# An antibody interface on a DUF302 domain protein

An aspartate on a strand, just ahead of a glycine-rich loop, marks the site considered here on a DUF302 domain-containing protein from Chloroflexota. The binder is an antibody Fv. Nothing is measured in the laboratory: both the structures and the effects of changes are computational predictions.

Target sequence: MSDSTVELRTLLHLPVESALQQVRAALHAEGFIIVADVDVQALLRQQLATQFYPYWLLGVCDGDLMYRMLEVDPRLGLYLPHTVVVHDTGEGIEVHIQDPGIVLTPAAPPELVAAVEAARARFGRVIAALGAVPT

Starting design: VH: EVQLVESGGGLVQPGGSLRLSCAASGYTYSYYLINWVRQAPGKGLEWMGWIVTYDGETIYADSVKGRFTFSLDTSKSTAYLQMNSLRAEDTAVYYCARRHPPVAKMYWGQGTLVTVSS VL: DIQMTQSPSSLSASVGDRVTITCKASQNVYKSLAWYQQKPGKAPKALIYSADKLQSGVPYRFSGSGSGTDFTLTISSLQPEDFATYYCQQVFKEIYTFGQGTKVEIK

Numbering runs sequentially along each chain, not by an antibody scheme. Binder residues are labelled heavy or light, and all others belong to the target.

At the start, that aspartate, Asp88, meets heavy Tyr31, heavy Tyr54 and heavy His100, while heavy Ser30 and heavy Tyr32 hydrogen-bond to the Gly90 backbone. The light chain lies along Leu48 to Thr50, and heavy Glu57 and light Glu94 pair with Arg45. Each trial modifies the working design, the best so far, and is compared with it. Only improvements are carried forward.

## The surroundings of Asp88

Per the model, heavy Y54W+H100L+P102V probably impairs recognition of the target severely. Tryptophan and leucine lack the groups with which heavy Tyr54 and heavy His100 hydrogen-bond to Asp88 and its backbone, and valine replaces a rigid proline resting on Phe52 and Tyr53. The variant cannot be placed reliably, so its new contacts are unknown.

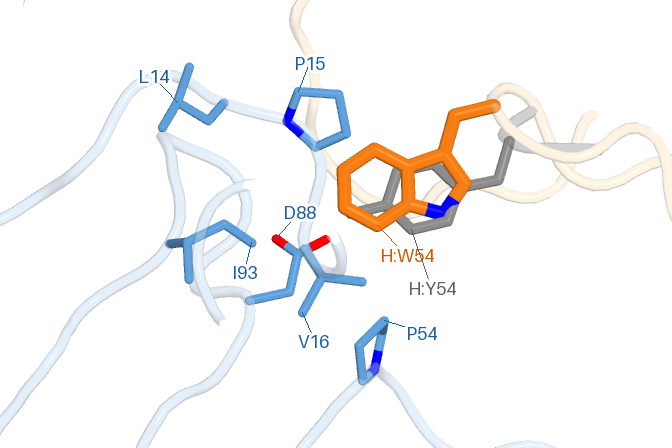
Heavy Y54W near Val16, Pro54 and Asp88, with the old side chain gray, the new one orange and target residues blue. In every panel, a dashed line is a polar contact in that particular model; the discussion ignores those that don't recur across predictions.

If the binder takes on heavy S30L+Y54W+P102T, its predicted engagement is impaired. Leucine covers more of the glycine-rich loop but gives up serine's bond to Gly90, while tryptophan leaves Asp88 to lie on Val16 and Glu17. Threonine takes over the Asp88 backbone bond from heavy His100. The added packing may not repay the lost polar contacts.

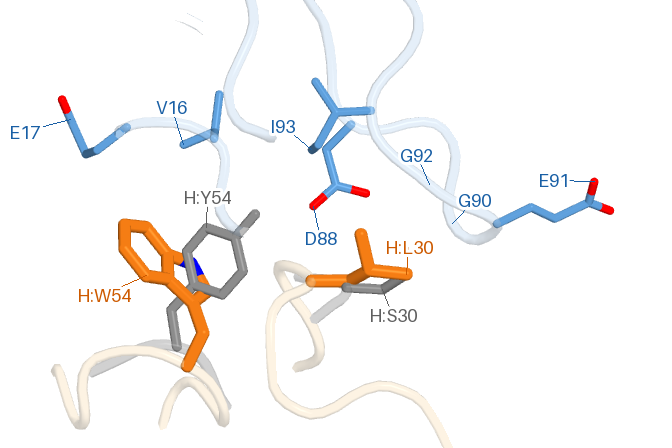
Heavy S30L+Y54W with Val16, Glu17, Asp88 and Gly90.

Carrying heavy H100V and light Y30V+K93A, the binder is about unchanged in modelled binding. The contacts of heavy His100 disappear, as do those of light Tyr30 and light Lys93 with Leu48. New hydrogen bonds to Gln51 from heavy Arg99 and light Tyr96 may compensate. The histidine appears dispensable, although the changes are not kept.

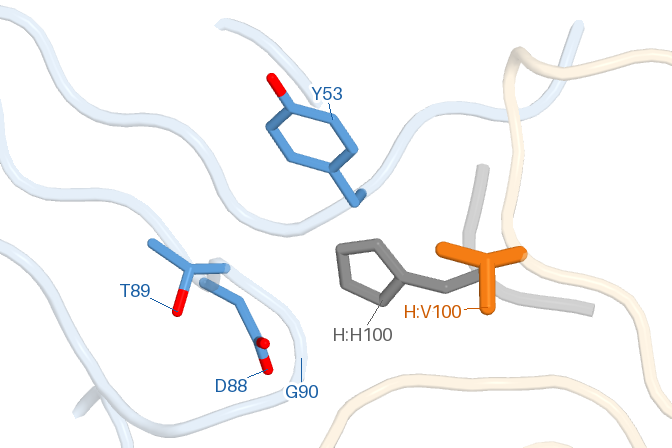
Heavy H100V with Tyr53, Asp88, Thr89 and Gly90.

Owing to heavy S30T+Y31I, the complex is predicted to weaken sharply, and no dependable structure emerges. Threonine retains a hydroxyl, whereas isoleucine has neither the ring that heavy Tyr31 lays on Tyr53 and Pro54 nor the hydroxyl that reaches Gln41 and Gln51. The tyrosine is therefore the likelier loss.

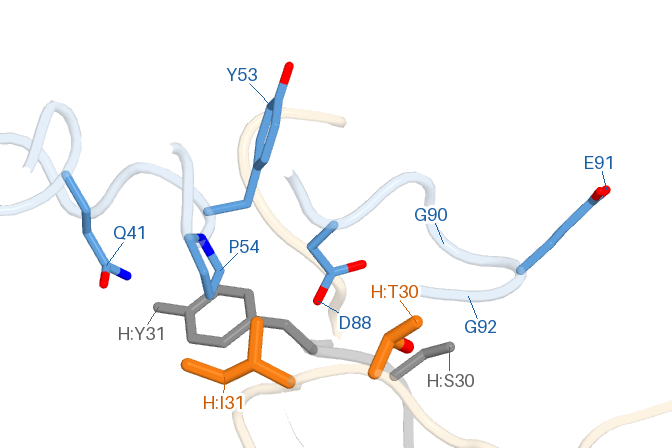
Heavy S30T+Y31I with Tyr53, Pro54, Asp88 and Gly90.

## The glycine-rich loop and the light-chain edge

The heavy S30Y+Y54N variant is predicted to bind more strongly and becomes the working design. Where serine reaches only Gly90, heavy Tyr30 covers Asp88 and Gly90 through Ile93 and hydrogen-bonds to His13. Glycines leave the backbone exposed, which suits a flat ring. Heavy Asn54 gives up the Asp88 bond and only grazes Pro54, so the new tyrosine is the plausible, though unisolated, source of the gain.

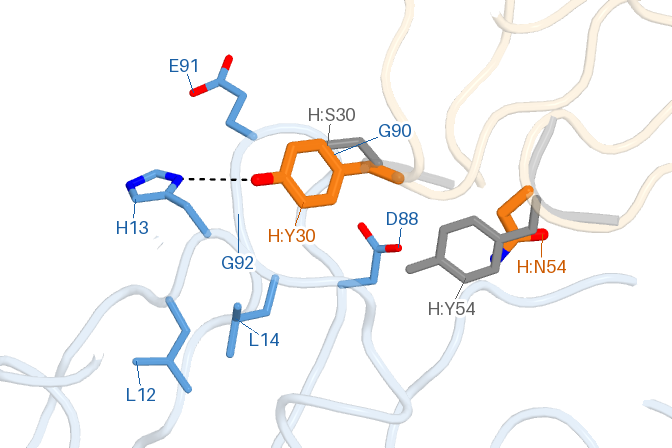
Heavy S30Y+Y54N with His13, Asp88 and Gly90 to Gly92.

As far as predicted binding goes, heavy Y30F+P101W with light E94V is detrimental. Phenylalanine stays on Glu91 to Ile93 but loses His13, Asp88 and Gly90. Tryptophan meets Tyr53 instead of Gln51 and Phe52, and valine trades the Arg45 salt bridge for nonpolar contact. Any of these could contribute.

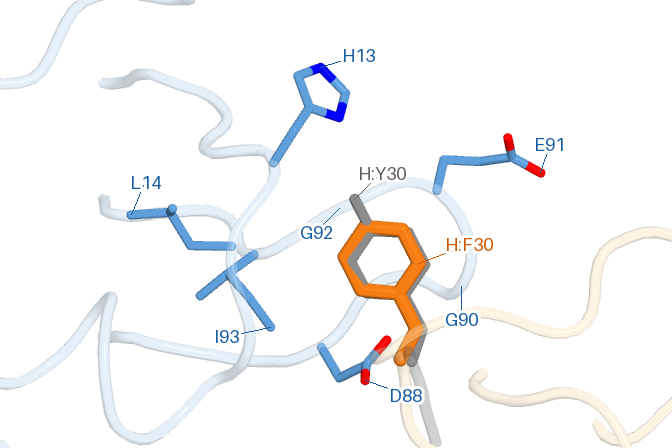
Heavy Y30F with His13 and Gly90 to Ile93.

Per the model, heavy Y32D with light F92I probably impairs recognition greatly. Aspartate loses the tyrosine's hold on Gly90 and brings negative charge toward an already acidic stretch. Isoleucine keeps the backbone bond to Thr50 but not the ring's packing against Leu48 and Thr50.

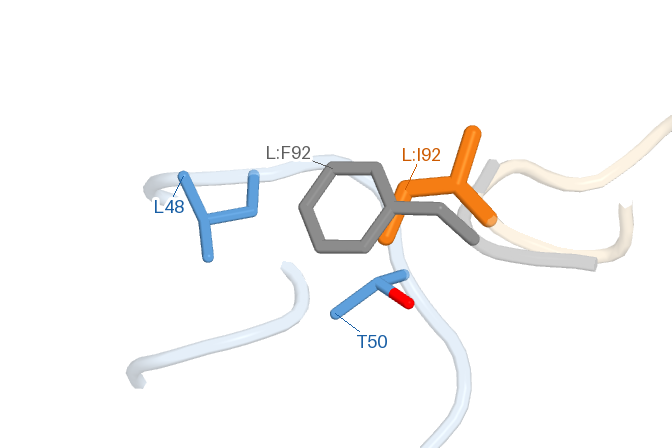
Light F92I beside Leu48 and Thr50.

If the binder takes on heavy Y29F+Y30S and light S32G, its engagement is expected to fall steeply. Heavy Phe29 still rests on Leu14 and Pro15, and light position 32 has no stable contact before or after. Heavy Ser30 hydrogen-bonds along the loop backbone but packs only against Gly90, suggesting that such bonds cannot replace the ring's coverage.

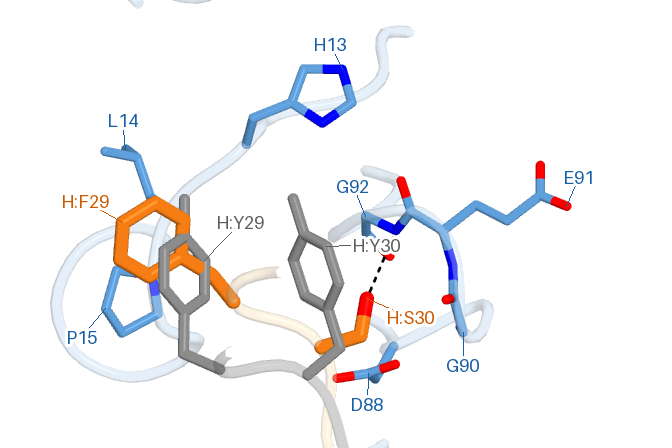
Heavy Y29F+Y30S with His13 to Pro15 and Gly90 to Gly92.

Carrying heavy Y31S+Y32A+H100T, the binder is heavily impaired in modelled binding. Serine keeps Pro54 and the backbone bond to Asp88 but loses Gln51 and Tyr53. Alanine falls short of Gly90, and threonine merely brushes it. Shrinking these side chains together probably leaves the middle of the interface underfilled.

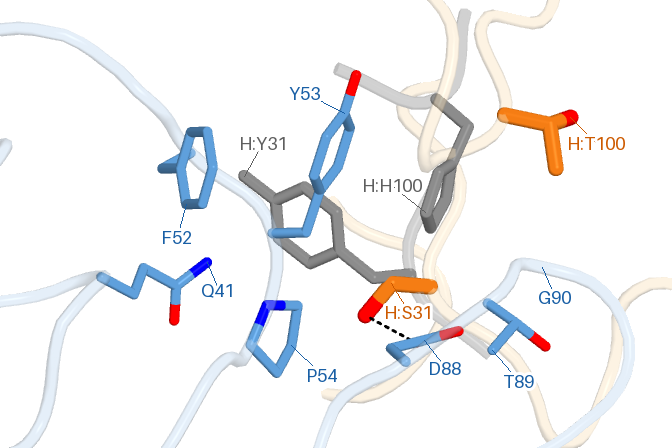
Heavy Y31S+H100T with Tyr53, Pro54, Asp88 and Gly90.

Owing to heavy Y30R and light F92Y+K93L, the computed complex weakens greatly. Arginine bonds to the loop backbone but abandons His13, Asp88 and Ile93, perhaps because a flexible chain covers this surface less well than a ring. Light Tyr92 takes over the lysine's bond to the Leu48 backbone but no longer packs against that residue.

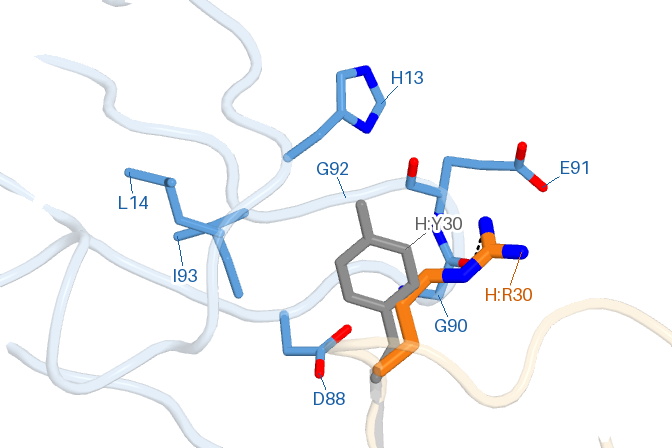
Heavy Y30R with Asp88 and Gly90 to Ile93.

The heavy Y30H+W50Q+P102Y variant is predicted to bind far less strongly. Histidine leaves the loop and only skims His13, so apparently not every ring fits there. Glutamine scarcely reaches Gln51, against which the tryptophan packs, and heavy Tyr102 exchanges Phe52 for Thr89.

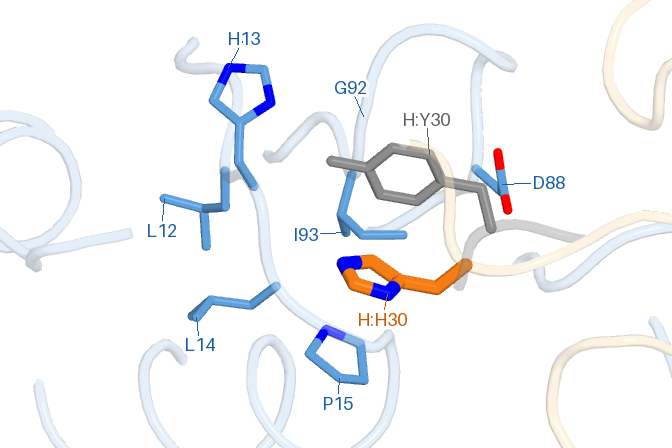
Heavy Y30H with His13, Asp88, Gly92 and Ile93.

For modelled binding, heavy Y30V+Y31W+Y32F is detrimental. Valine touches only Gly90, and phenylalanine, lacking the hydroxyl, loses its hold on that glycine. Heavy Trp31 packs broadly from Gln51 to Pro54, which may explain why the decline is milder than in trials with a nonaromatic residue there.

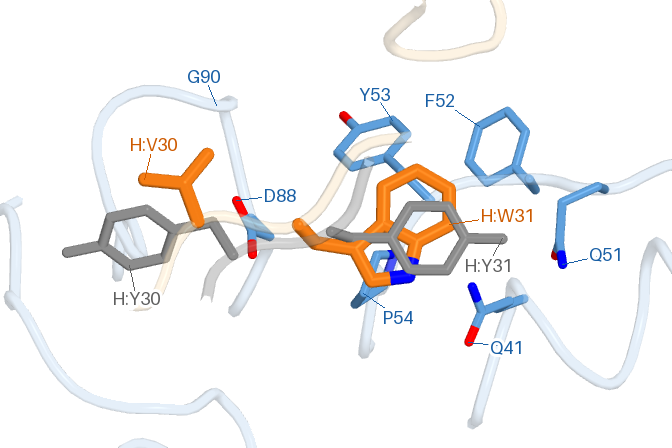
Heavy Y30V+Y31W with Gln51 to Pro54, Asp88 and Gly90.

Per the model, heavy Y29F+Y30S+R99T probably impairs recognition. Phenylalanine preserves the packing on Leu14 and Pro15, and neither residue at heavy position 99 steadily contacts the target. Serine's reduced coverage of the loop is again the most visible cost.

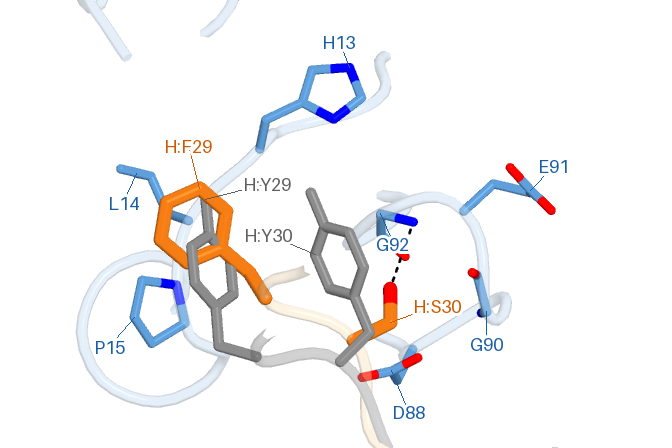
Heavy Y29F+Y30S with Leu14, Pro15, Gly90 and Gly92.

## The charged residues and Gln51

If the binder takes on heavy Y29F+V52N+H100R, its predicted engagement is enhanced, and this becomes the working design. Heavy Arg100 keeps the histidine's packing on Tyr53 and Thr89 and adds a salt bridge to Asp88. That charge pairing is the likeliest cause, since heavy Phe29 packs as before and heavy Asn52 makes no lasting contact. Heavy Tyr30 loses its His13 bond, which thus seems inessential.

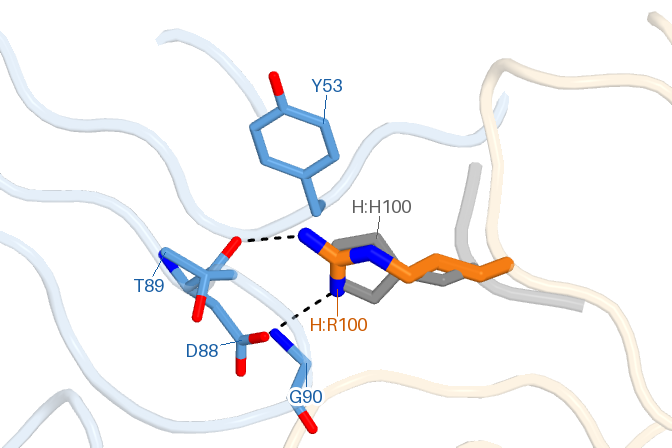
Heavy H100R with Tyr53, Asp88, Thr89 and Gly90.

Carrying heavy N54H+E57D, the binder is impaired in predicted binding relative to the working design. Histidine gains a hydrogen bond to Glu17 where asparagine hardly meets the target, and aspartate preserves the salt bridge to Arg45. These contacts do not explain the decline.

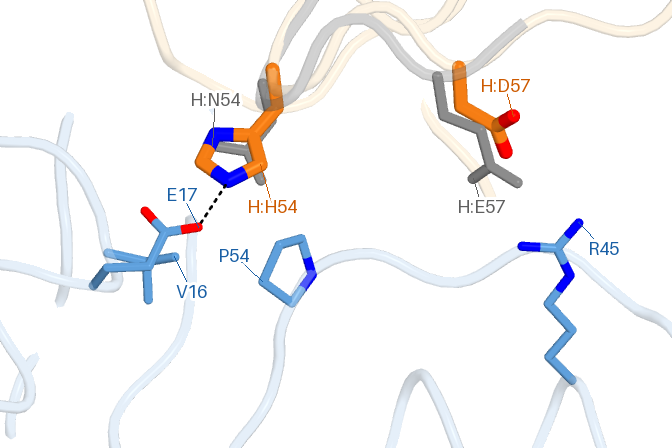
Heavy N54H+E57D with Val16, Glu17, Arg45 and Pro54.

Owing to heavy Y31A and light Y30H, the modelled complex weakens drastically. Alanine forfeits the tyrosine's packing from Phe52 to Pro54 and barely reaches Asp88, while heavy Phe29 comes away from Leu14 and Pro15. Because light Tyr30 only grazes Leu48, the heavy-chain change probably dominates.

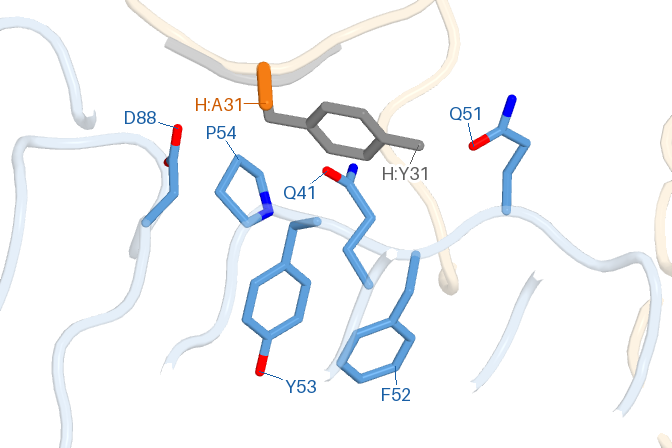
Heavy Y31A with Phe52, Tyr53, Pro54 and Asp88.

The variant with heavy W50N and light S32G+Y96N is predicted to bind more strongly and is kept. Heavy Asn50 replaces tryptophan's packing on Gln51 with a hydrogen bond, as light position 96 gives up its own bond to that residue. Light Gly32 makes no steady contact. Smaller side chains may let the neighbouring loop settle, since heavy Arg100 gains contacts with Thr89 and Gly90 and heavy Pro101 regains Phe52, but no change can be credited alone.

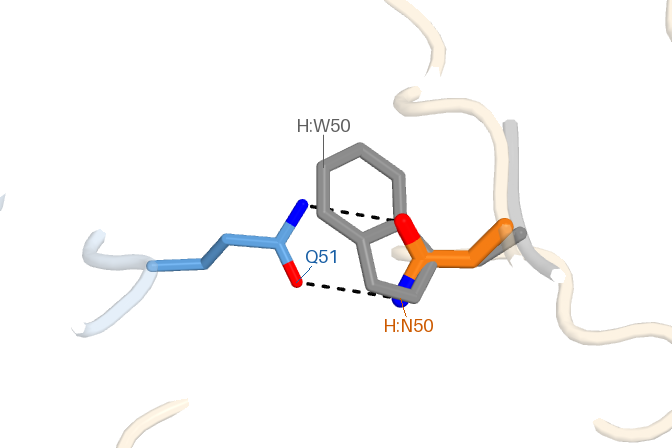
Heavy W50N beside Gln51.

## The interface as a whole

The best design combines heavy Y29F+S30Y+W50N+V52N+Y54N+H100R with light S32G+Y96N. Its interface is confidently modelled, and its predicted binding is far better than that of the starting design.

Final design: VH: EVQLVESGGGLVQPGGSLRLSCAASGYTFYYYLINWVRQAPGKGLEWMGNINTNDGETIYADSVKGRFTFSLDTSKSTAYLQMNSLRAEDTAVYYCARRRPPVAKMYWGQGTLVTVSS VL: DIQMTQSPSSLSASVGDRVTITCKASQNVYKGLAWYQQKPGKAPKALIYSADKLQSGVPYRFSGSGSGTDFTLTISSLQPEDFATYYCQQVFKEINTFGQGTKVEIK

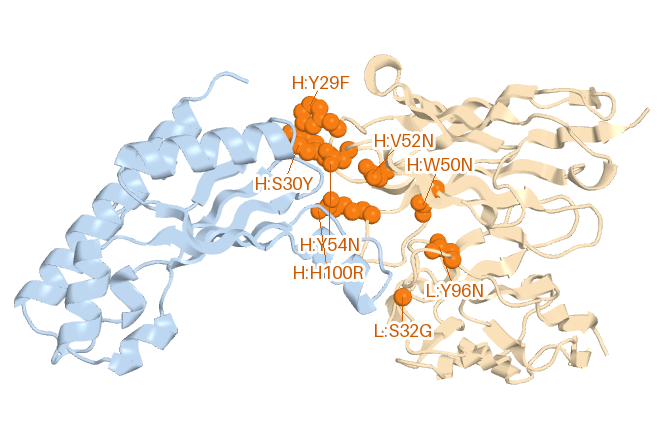
The final complex, with the target pale blue, the binder pale orange and side chains that differ from the start as orange spheres.

The predictions favor a row of tyrosines: heavy Tyr30 across the glycine-rich loop, heavy Tyr31 against Phe52 to Pro54, and heavy Tyr32 bonded to the Gly90 backbone. They also favor complementary charges, with heavy Arg100 at Asp88 and heavy Glu57 and light Glu94 at Arg45. A small amide at heavy position 50 suits Gln51, heavy Pro101 and heavy Pro102 fit along Gln51 to Tyr53, and light Phe92 covers Leu48 and Thr50.

They disfavor replacing heavy Tyr30 or heavy Tyr32, and especially removing the ring at heavy position 31. Designs that alter those prolines or light Phe92, or put tryptophan or histidine at heavy position 54, also fare worse. Because every trial combines changes, each preference for a single position remains an inference.